Side-chain substitutions in a minibinder against a Sphingomonas response regulator

The target was a response regulator from Sphingomonas, possibly a single domain of the full protein. Its site centred on a helical stretch from P21 to T32, bordered by E18, D19, T41, V42, D43 and K47.

Target sequence: MRLFGRKKRQLVKLLVVEDEPLVAFDNEHALTDADYEIVATVDRASKAVAVIESGVAIDLVLADVRLADGSGIDVAQAAHGRDIPVLFITGTPPDGAEHLAEGILMKPYGSRELLAAIEVIEERRGGRTPARLPSGFRLFARA

The binder was a 90-residue miniprotein that faced this site with its first and third helices.

Starting binder sequence: SEREEREAERMLRQYEKKYKIMIKKLKKLERASRGDPDKLARARSLRARAEERLRLLERNLARGEAGEVLEEHVEVFASYAKEMFDLANE

In silico complex, binder last:
């Protein structure tokens, strides 16, 4: 830790969209343990969209692409309309949705890879070039 | 085999930690549910079941029984995690 000029984390408030209880459990623990704030953990696209459209402060959406009532693409579209960055988390990459998200993290992943992916997204949004991407993570090109 | 038993033991110790975390989360859910007696009662019931399962899991570890019981503990954890998740999302 640098003693002076240490940049504070900018992505703090997270919306977790995940309909698999075990994945949601592991995500909540890893993120909370790393001092992120989970605004909500929701299990379907309609609930996620409602939270995003409520105007509550969200710094990053972690969205599963496949959800029981729809697609994480719908969630990403809502977030995009509010300038909220998105990380897709999936076992099957979406086709043609790269413009809606910062990147994608492939299942299966561990908490270390999840936390590292969020750090990469923050680095790029802060104008820095990430040196190393975690396993299973792909950073989308900026348009 | 002895290698399979050690692997099962490592996995079961991961689930020991997971059950402890679940119990902590359920205590938080209970506190958040004080204005809803039905939700509070359901959260308390789940916590009691998780605590009982944790005691069984720790006994299994102490007796070197991980290989025999790992799958059941994993399945029960998944069931409890879903119940907790659904309760939190009401």
């Amino acid at each position: 830790m640098r003693l002076f000029g240490r940049k504070k984390r900018q992505l703090v408030k997270l919306l977790v969209v995940e309909d698999e209880p075990l994945v949601a459990f592991d995500n909540e623990h890893a993120l909370t343990d790393a001092d992120y704030e989970i605004v909500a953990t929701v299990d379907r696209a309609s609930k996620a969209v409602a939270v995003i459209e409520s105007g509550v402060a969200i710094d990053l959406v972690l969205a599963d692409v496949r959800l029981a009532d729809g697609s994480g693409i719908d969630v990403a579209q809502a977030a995009h309309g509010r300038d909220i960055p998105v990380l897709f988390i999936t076992g099957t990459p979406p086709d043609g949705a790269e413009h809606l998200a910062e990147g994608i993290l492939m299942k299966p992943y561990g908490s270390r890879e999840l936390l590292a992916a969020i750090e990469v997204i923050e680095e790029r949004r802060g104008g820095r070039t990430p040196a190393r991407l975690p396993s299973g993570f792909r950073l989308f090109a900026r348009a | 085999s002895e290698r399979e038993e050690r692997e099962a033991e490592r996995m079961l110790r991961q689930y020991e930690k997971k059950y402890k975390i679940m119990i902590k989360k359920l205590k938080k859910l209970e506190r958040a549910s004080r204005g809803d007696p039905d939700k509070l009662a359901r959260a308390r019931s789940l916590r009691a079941r998780a605590e009982e399962r944790l005691r069984l899991l720790e006994r299994n570890l102490a007796r070197g029984e991980a290989g025999e019981v790992l799958e059941e503990h994993v399945e029960v954890f998944a069931s409890y995690a879903k119940e907790m998740f659904d309760l939190a999302n009401e």

All structures and binding outcomes described here were computed, not measured. Each round altered the best design so far, called the parent, and was judged against it.

Round 1. The substitution I21V shortened a residue in the binder's first helix that lay against target F25 and H29. Carrying I21V, the binder was predicted to bind about as well as the parent, which was kept. Valine still met F25 but no longer reached H29, suggesting that isoleucine's contact with the histidine was worth little.

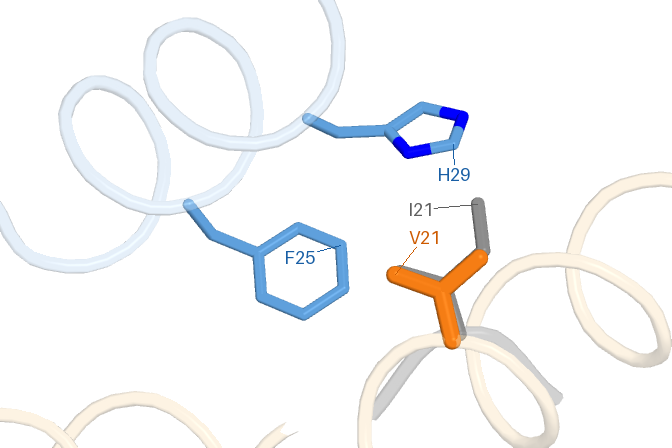
Binder I21V beside target F25 and H29, with the old side chain gray, the new one orange and target residues blue, as in all close-ups. The close-ups each come from a single predicted structure, whose polar contacts are dashed; some don't hold up in repeat predictions, and the text doesn't count them.

Round 2. M84L replaced a methionine in the binder's third helix that touched target F25. If this substitution were made, binding would probably be unaffected, so the parent stayed. The shorter, branched leucine made no consistent contact with the target, implying that M84 was a minor partner of F25.

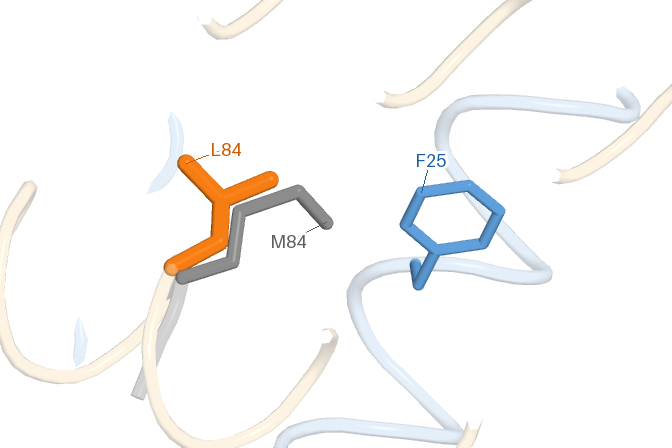
Binder M84L with target F25.

Round 3. K82E reversed the charge of a third-helix residue resting on target P21. The variant was expected to associate as readily as the parent and was not adopted. Glutamate also rested on P21, so this contact probably relied on the carbon stem that both side chains share.

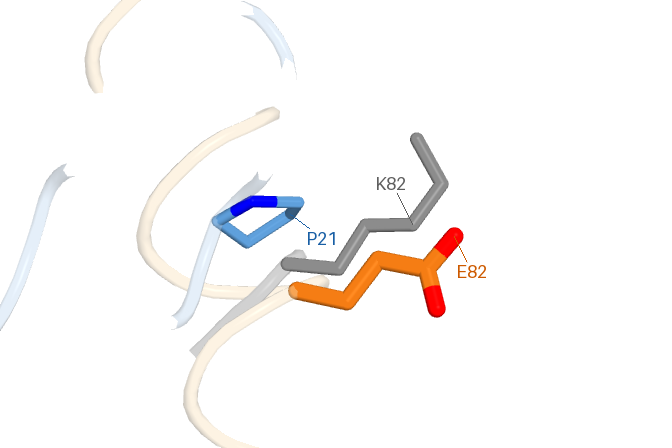
Binder K82E with target P21.

Round 4. F77V removed a third-helix aromatic ring that lay against target L22 and F25. The change was predicted to hurt binding and was discarded. Valine kept F25 but lost L22. Binder I21 and K25 also came away from F25, although binder A81 gained contact with it and binder K18 formed a hydrogen bond to target H29. The large ring apparently both covered the hydrophobic patch and helped seat its neighbours.

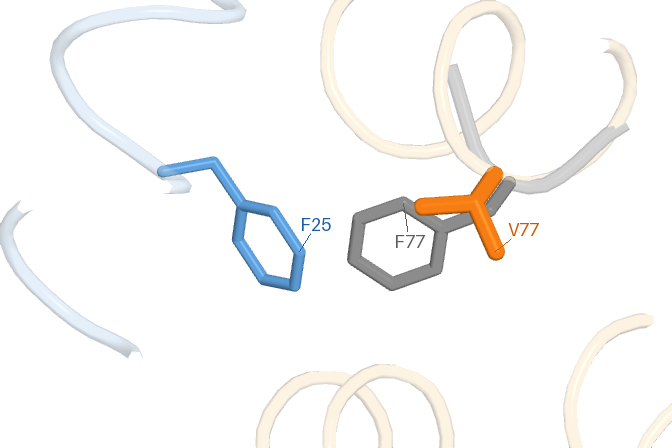
Binder F77V with target F25, the old binder superimposed on the new pose.

Round 5. K25Y replaced a first-helix lysine that lay along target F25 and formed a salt bridge with target E28. The computed consequence for complex formation was a large loss, and the parent stood. Tyrosine leaned on E28 but kept neither the salt bridge nor the F25 contact. A neutral ring was probably a poor substitute for a flexible, positively charged chain beside this acid.

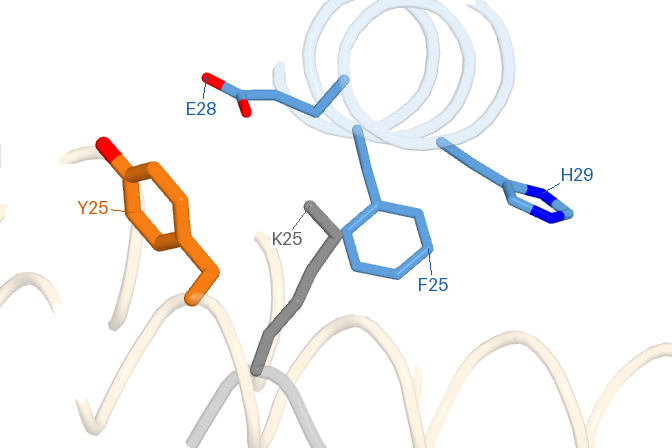
Binder K25Y with target F25, E28 and H29.

Round 6. F85L and N89Q were made together in the third helix. Binder F85 had touched target P21, A24 and D43, while N89 had a backbone hydrogen bond with target K47. With both in place, the binder appeared in the models to outbind the parent, and it became the new parent. L85 met target T41 instead, and binder A81 settled against target P21. Q89 lay against target V42 and D43, hydrogen bonding to the side chain and backbone of D43. Glutamine's extra reach may have helped, but this round alone could not apportion the credit.

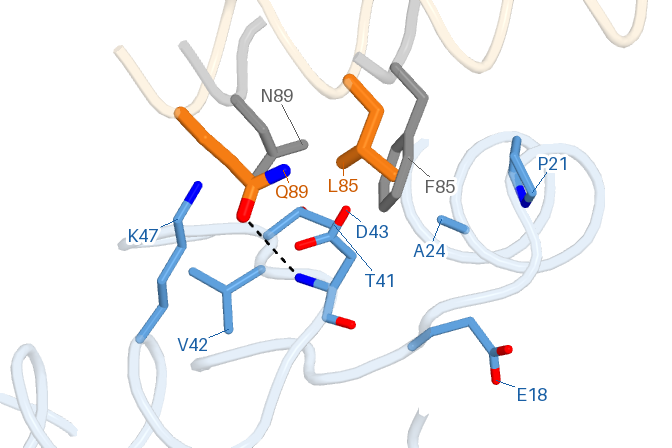
Binder F85L and N89Q with target E18, P21, A24, T41, V42, D43 and K47.

Round 7. Y15R and I21K put positive charges into the first helix, where Y15 only grazed target L22 and I21 touched target F25 and H29. Carrying both, the binder was predicted to bind far worse than the parent, and they were dropped. The new residues kept the same partners, so the contacts did not explain the loss. Charge beside hydrophobic surface may have been costly, but neither substitution could be blamed individually.

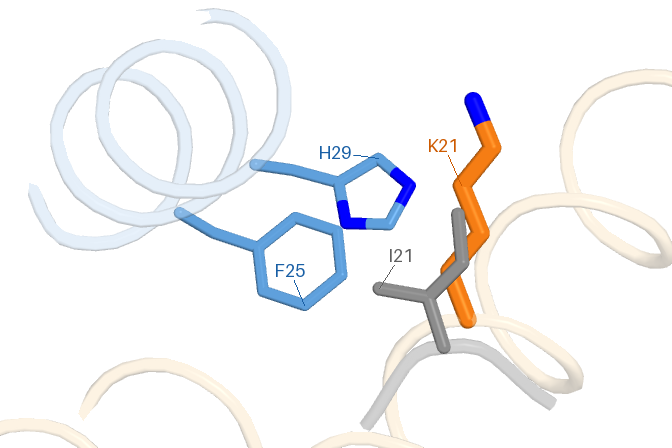
Binder I21K with target F25 and H29.

Round 8. M22W enlarged a first-helix residue that rested on target F25. If it were made, binding would probably be severely compromised, so methionine was retained. The variant could not be placed reliably on the target, leaving its contacts unknown. Tryptophan's fused rings may have been too bulky for the space.

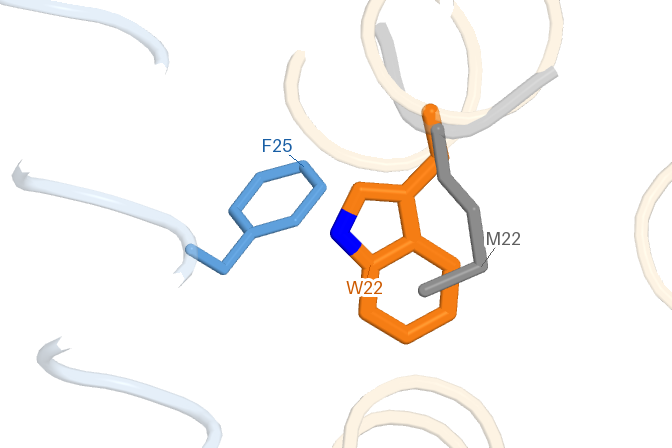
Binder M22W with target F25, the variant superimposed on the earlier design's pose.

Round 9. A48R altered the binder's second helix at a position with no persistent target contact. This variant was expected to associate about as readily as the parent, which remained in place. Arginine found no lasting partner on the target either, as would be expected away from the interface.

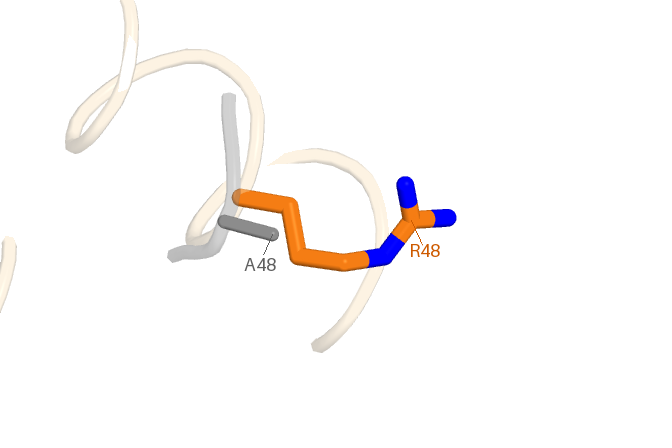
Binder A48R, with no target residue near enough to be drawn.

Round 10. Y15L and A81K changed the first-helix tyrosine that brushed target L22 and the third-helix alanine set against target P21. The pair was predicted to hurt binding greatly and was rejected. No dependable bound arrangement emerged. Lysine may have crowded a space suited to alanine, but Y15 had also been replaced in round 7, so losing the tyrosine was another possible cause.

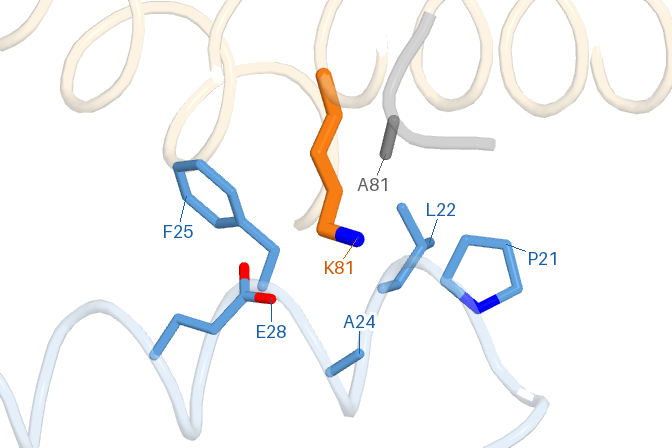
Binder A81K with target P21, L22, A24, F25 and E28.

Round 11. M22F exchanged the first-helix methionine touching target F25 for phenylalanine. The modelled effect on complex formation was negligible, and the parent was kept. F22 maintained the F25 contact, while binder L85 gained one with target D43. Together with round 8, this suggested that position 22 had room for a single ring but not for tryptophan.

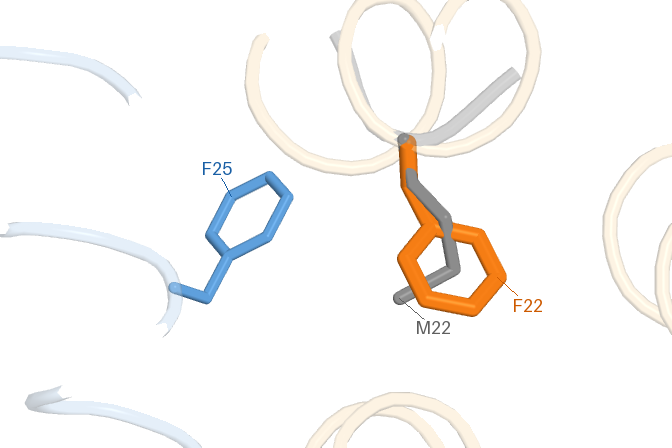
Binder M22F with target F25.

Round 12. L85F restored the original third-helix residue in place of the leucine touching target T41. With L85F in place, the binder was predicted to outbind the parent, which it replaced. The ring spread across target D19, P21, A24 and D43, probably filling that surface better, and binder D86 no longer sat close to the like-charged target D43. Binder A81 left target P21. Binder Q89 gave up a hydrogen bond to target D43 but gained backbone hydrogen bonds with target T41 and K47. This design differed from the start only by N89Q, so the gain in round 6 could now be credited to glutamine.

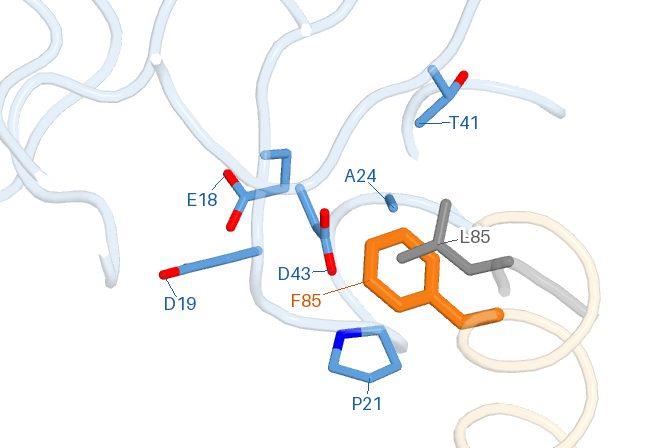
Binder L85F with target E18, D19, P21, A24, T41 and D43.

Round 13. K18H replaced a first-helix lysine that touched target F25 and formed a salt bridge with target D26. Carrying K18H, the binder was expected to bind worse than the parent, so lysine stayed. Histidine kept the F25 contact but lost the salt bridge, and a distant hydrogen bond between binder Q89 and target K47 also disappeared. Shorter and mostly uncharged, histidine was probably unable to pair with the aspartate.

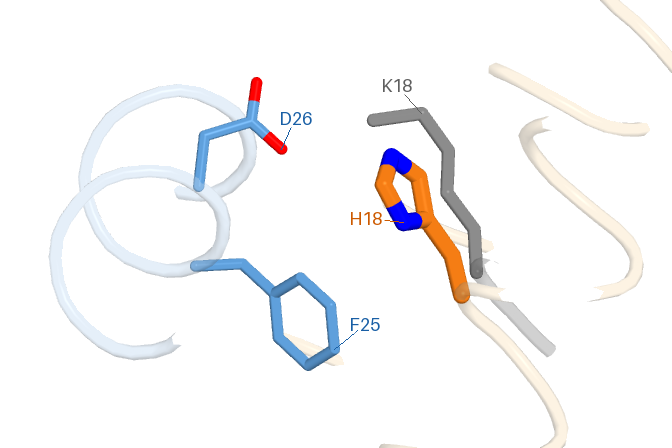
Binder K18H with target F25 and D26.

Round 14. I21F introduced a ring at the first-helix position facing target F25 and H29. If it were made, binding would probably improve, and the variant became the parent. F21 kept both partners and extended to target E28 and T32, while binder K25 lost contact with F25. Broader coverage of the target helix, including its aromatic side chains, was the likely benefit.

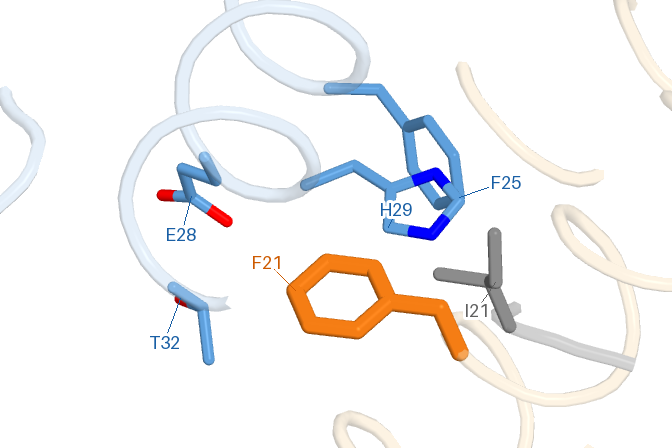
Binder I21F with target F25, E28, H29 and T32.

Round 15. K25L replaced the first-helix lysine whose remaining contact was the salt bridge with target E28. The variant was predicted to associate far less readily than the parent and was set aside. Leucine reached target F25, but the salt bridge was gone. Binder F85 shifted from target D19 and D43 to F25 and T41, binder Q89 lost its hydrogen bond to the T41 backbone, and binder D86 approached the like-charged target D43. As with tyrosine in round 5, nonpolar contact apparently could not make up for the missing charge pair.

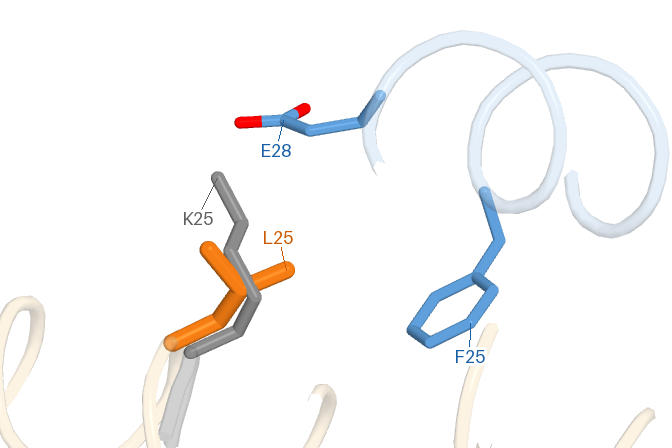
Binder K25L with target F25 and E28.

Round 16. F21R replaced the first-helix ring spanning target F25, E28, H29 and T32. The change was computed to hurt binding, and phenylalanine was retained. Arginine kept F25 and H29 and hydrogen bonded to the latter, but lost E28 and T32. Binder K25 returned to target F25 and hydrogen bonded to its backbone. These polar gains seemingly did not repay the loss of the ring's broad contact.

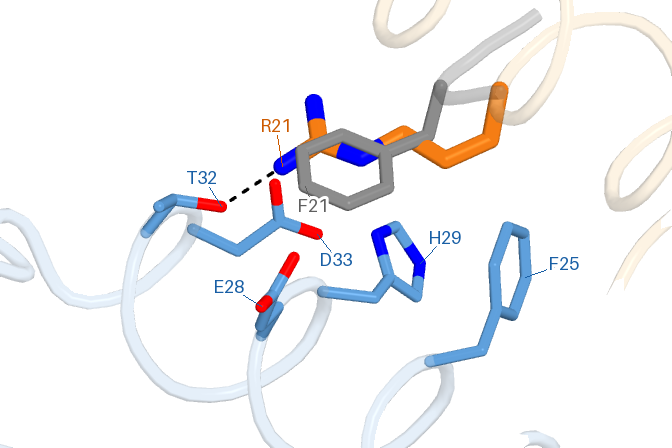
Binder F21R with target F25, E28, H29, T32 and D33.

The best design overall was the parent from round 14, carrying I21F and N89Q. It was predicted to bind far better than the starting design, with a confidently modelled interface.

Final binder sequence: SEREEREAERMLRQYEKKYKFMIKKLKKLERASRGDPDKLARARSLRARAEERLRLLERNLARGEAGEVLEEHVEVFASYAKEMFDLAQE

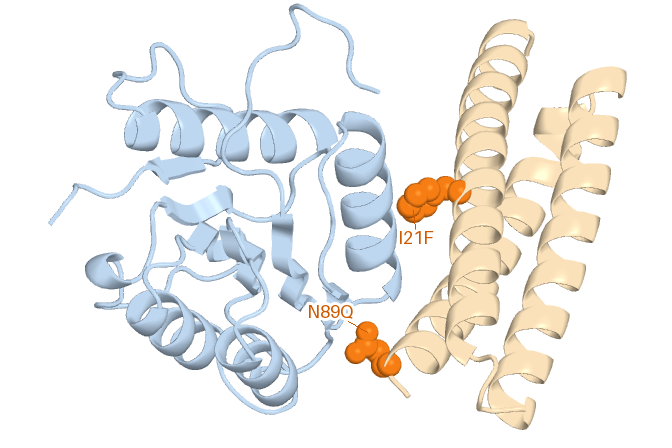
The whole final complex, with the target pale blue, the binder pale orange and the side chains that differ from the start as orange spheres.

For this target, the predictions favored hydrophobic cover around its F25, flanked by charge pairs. On the binder, that meant phenylalanine at 21 along the target helix, at 77 over target L22 and F25, and at 85 over target P21 and A24, with methionine or phenylalanine at 22. They also favored lysines at binder positions 18 and 25, opposite target D26 and E28, and glutamine at 89 to hydrogen bond with the target around T41, D43 and K47. Binder positions 48, 82 and 84 tolerated the substitutions tried. The predictions argued against removing either salt bridge, shrinking 77 or 85, and placing tryptophan at 22 or arginine at 21. Replacing binder Y15 together with a lysine at 21 or 81 was also disfavored, although the individual effects remained unresolved.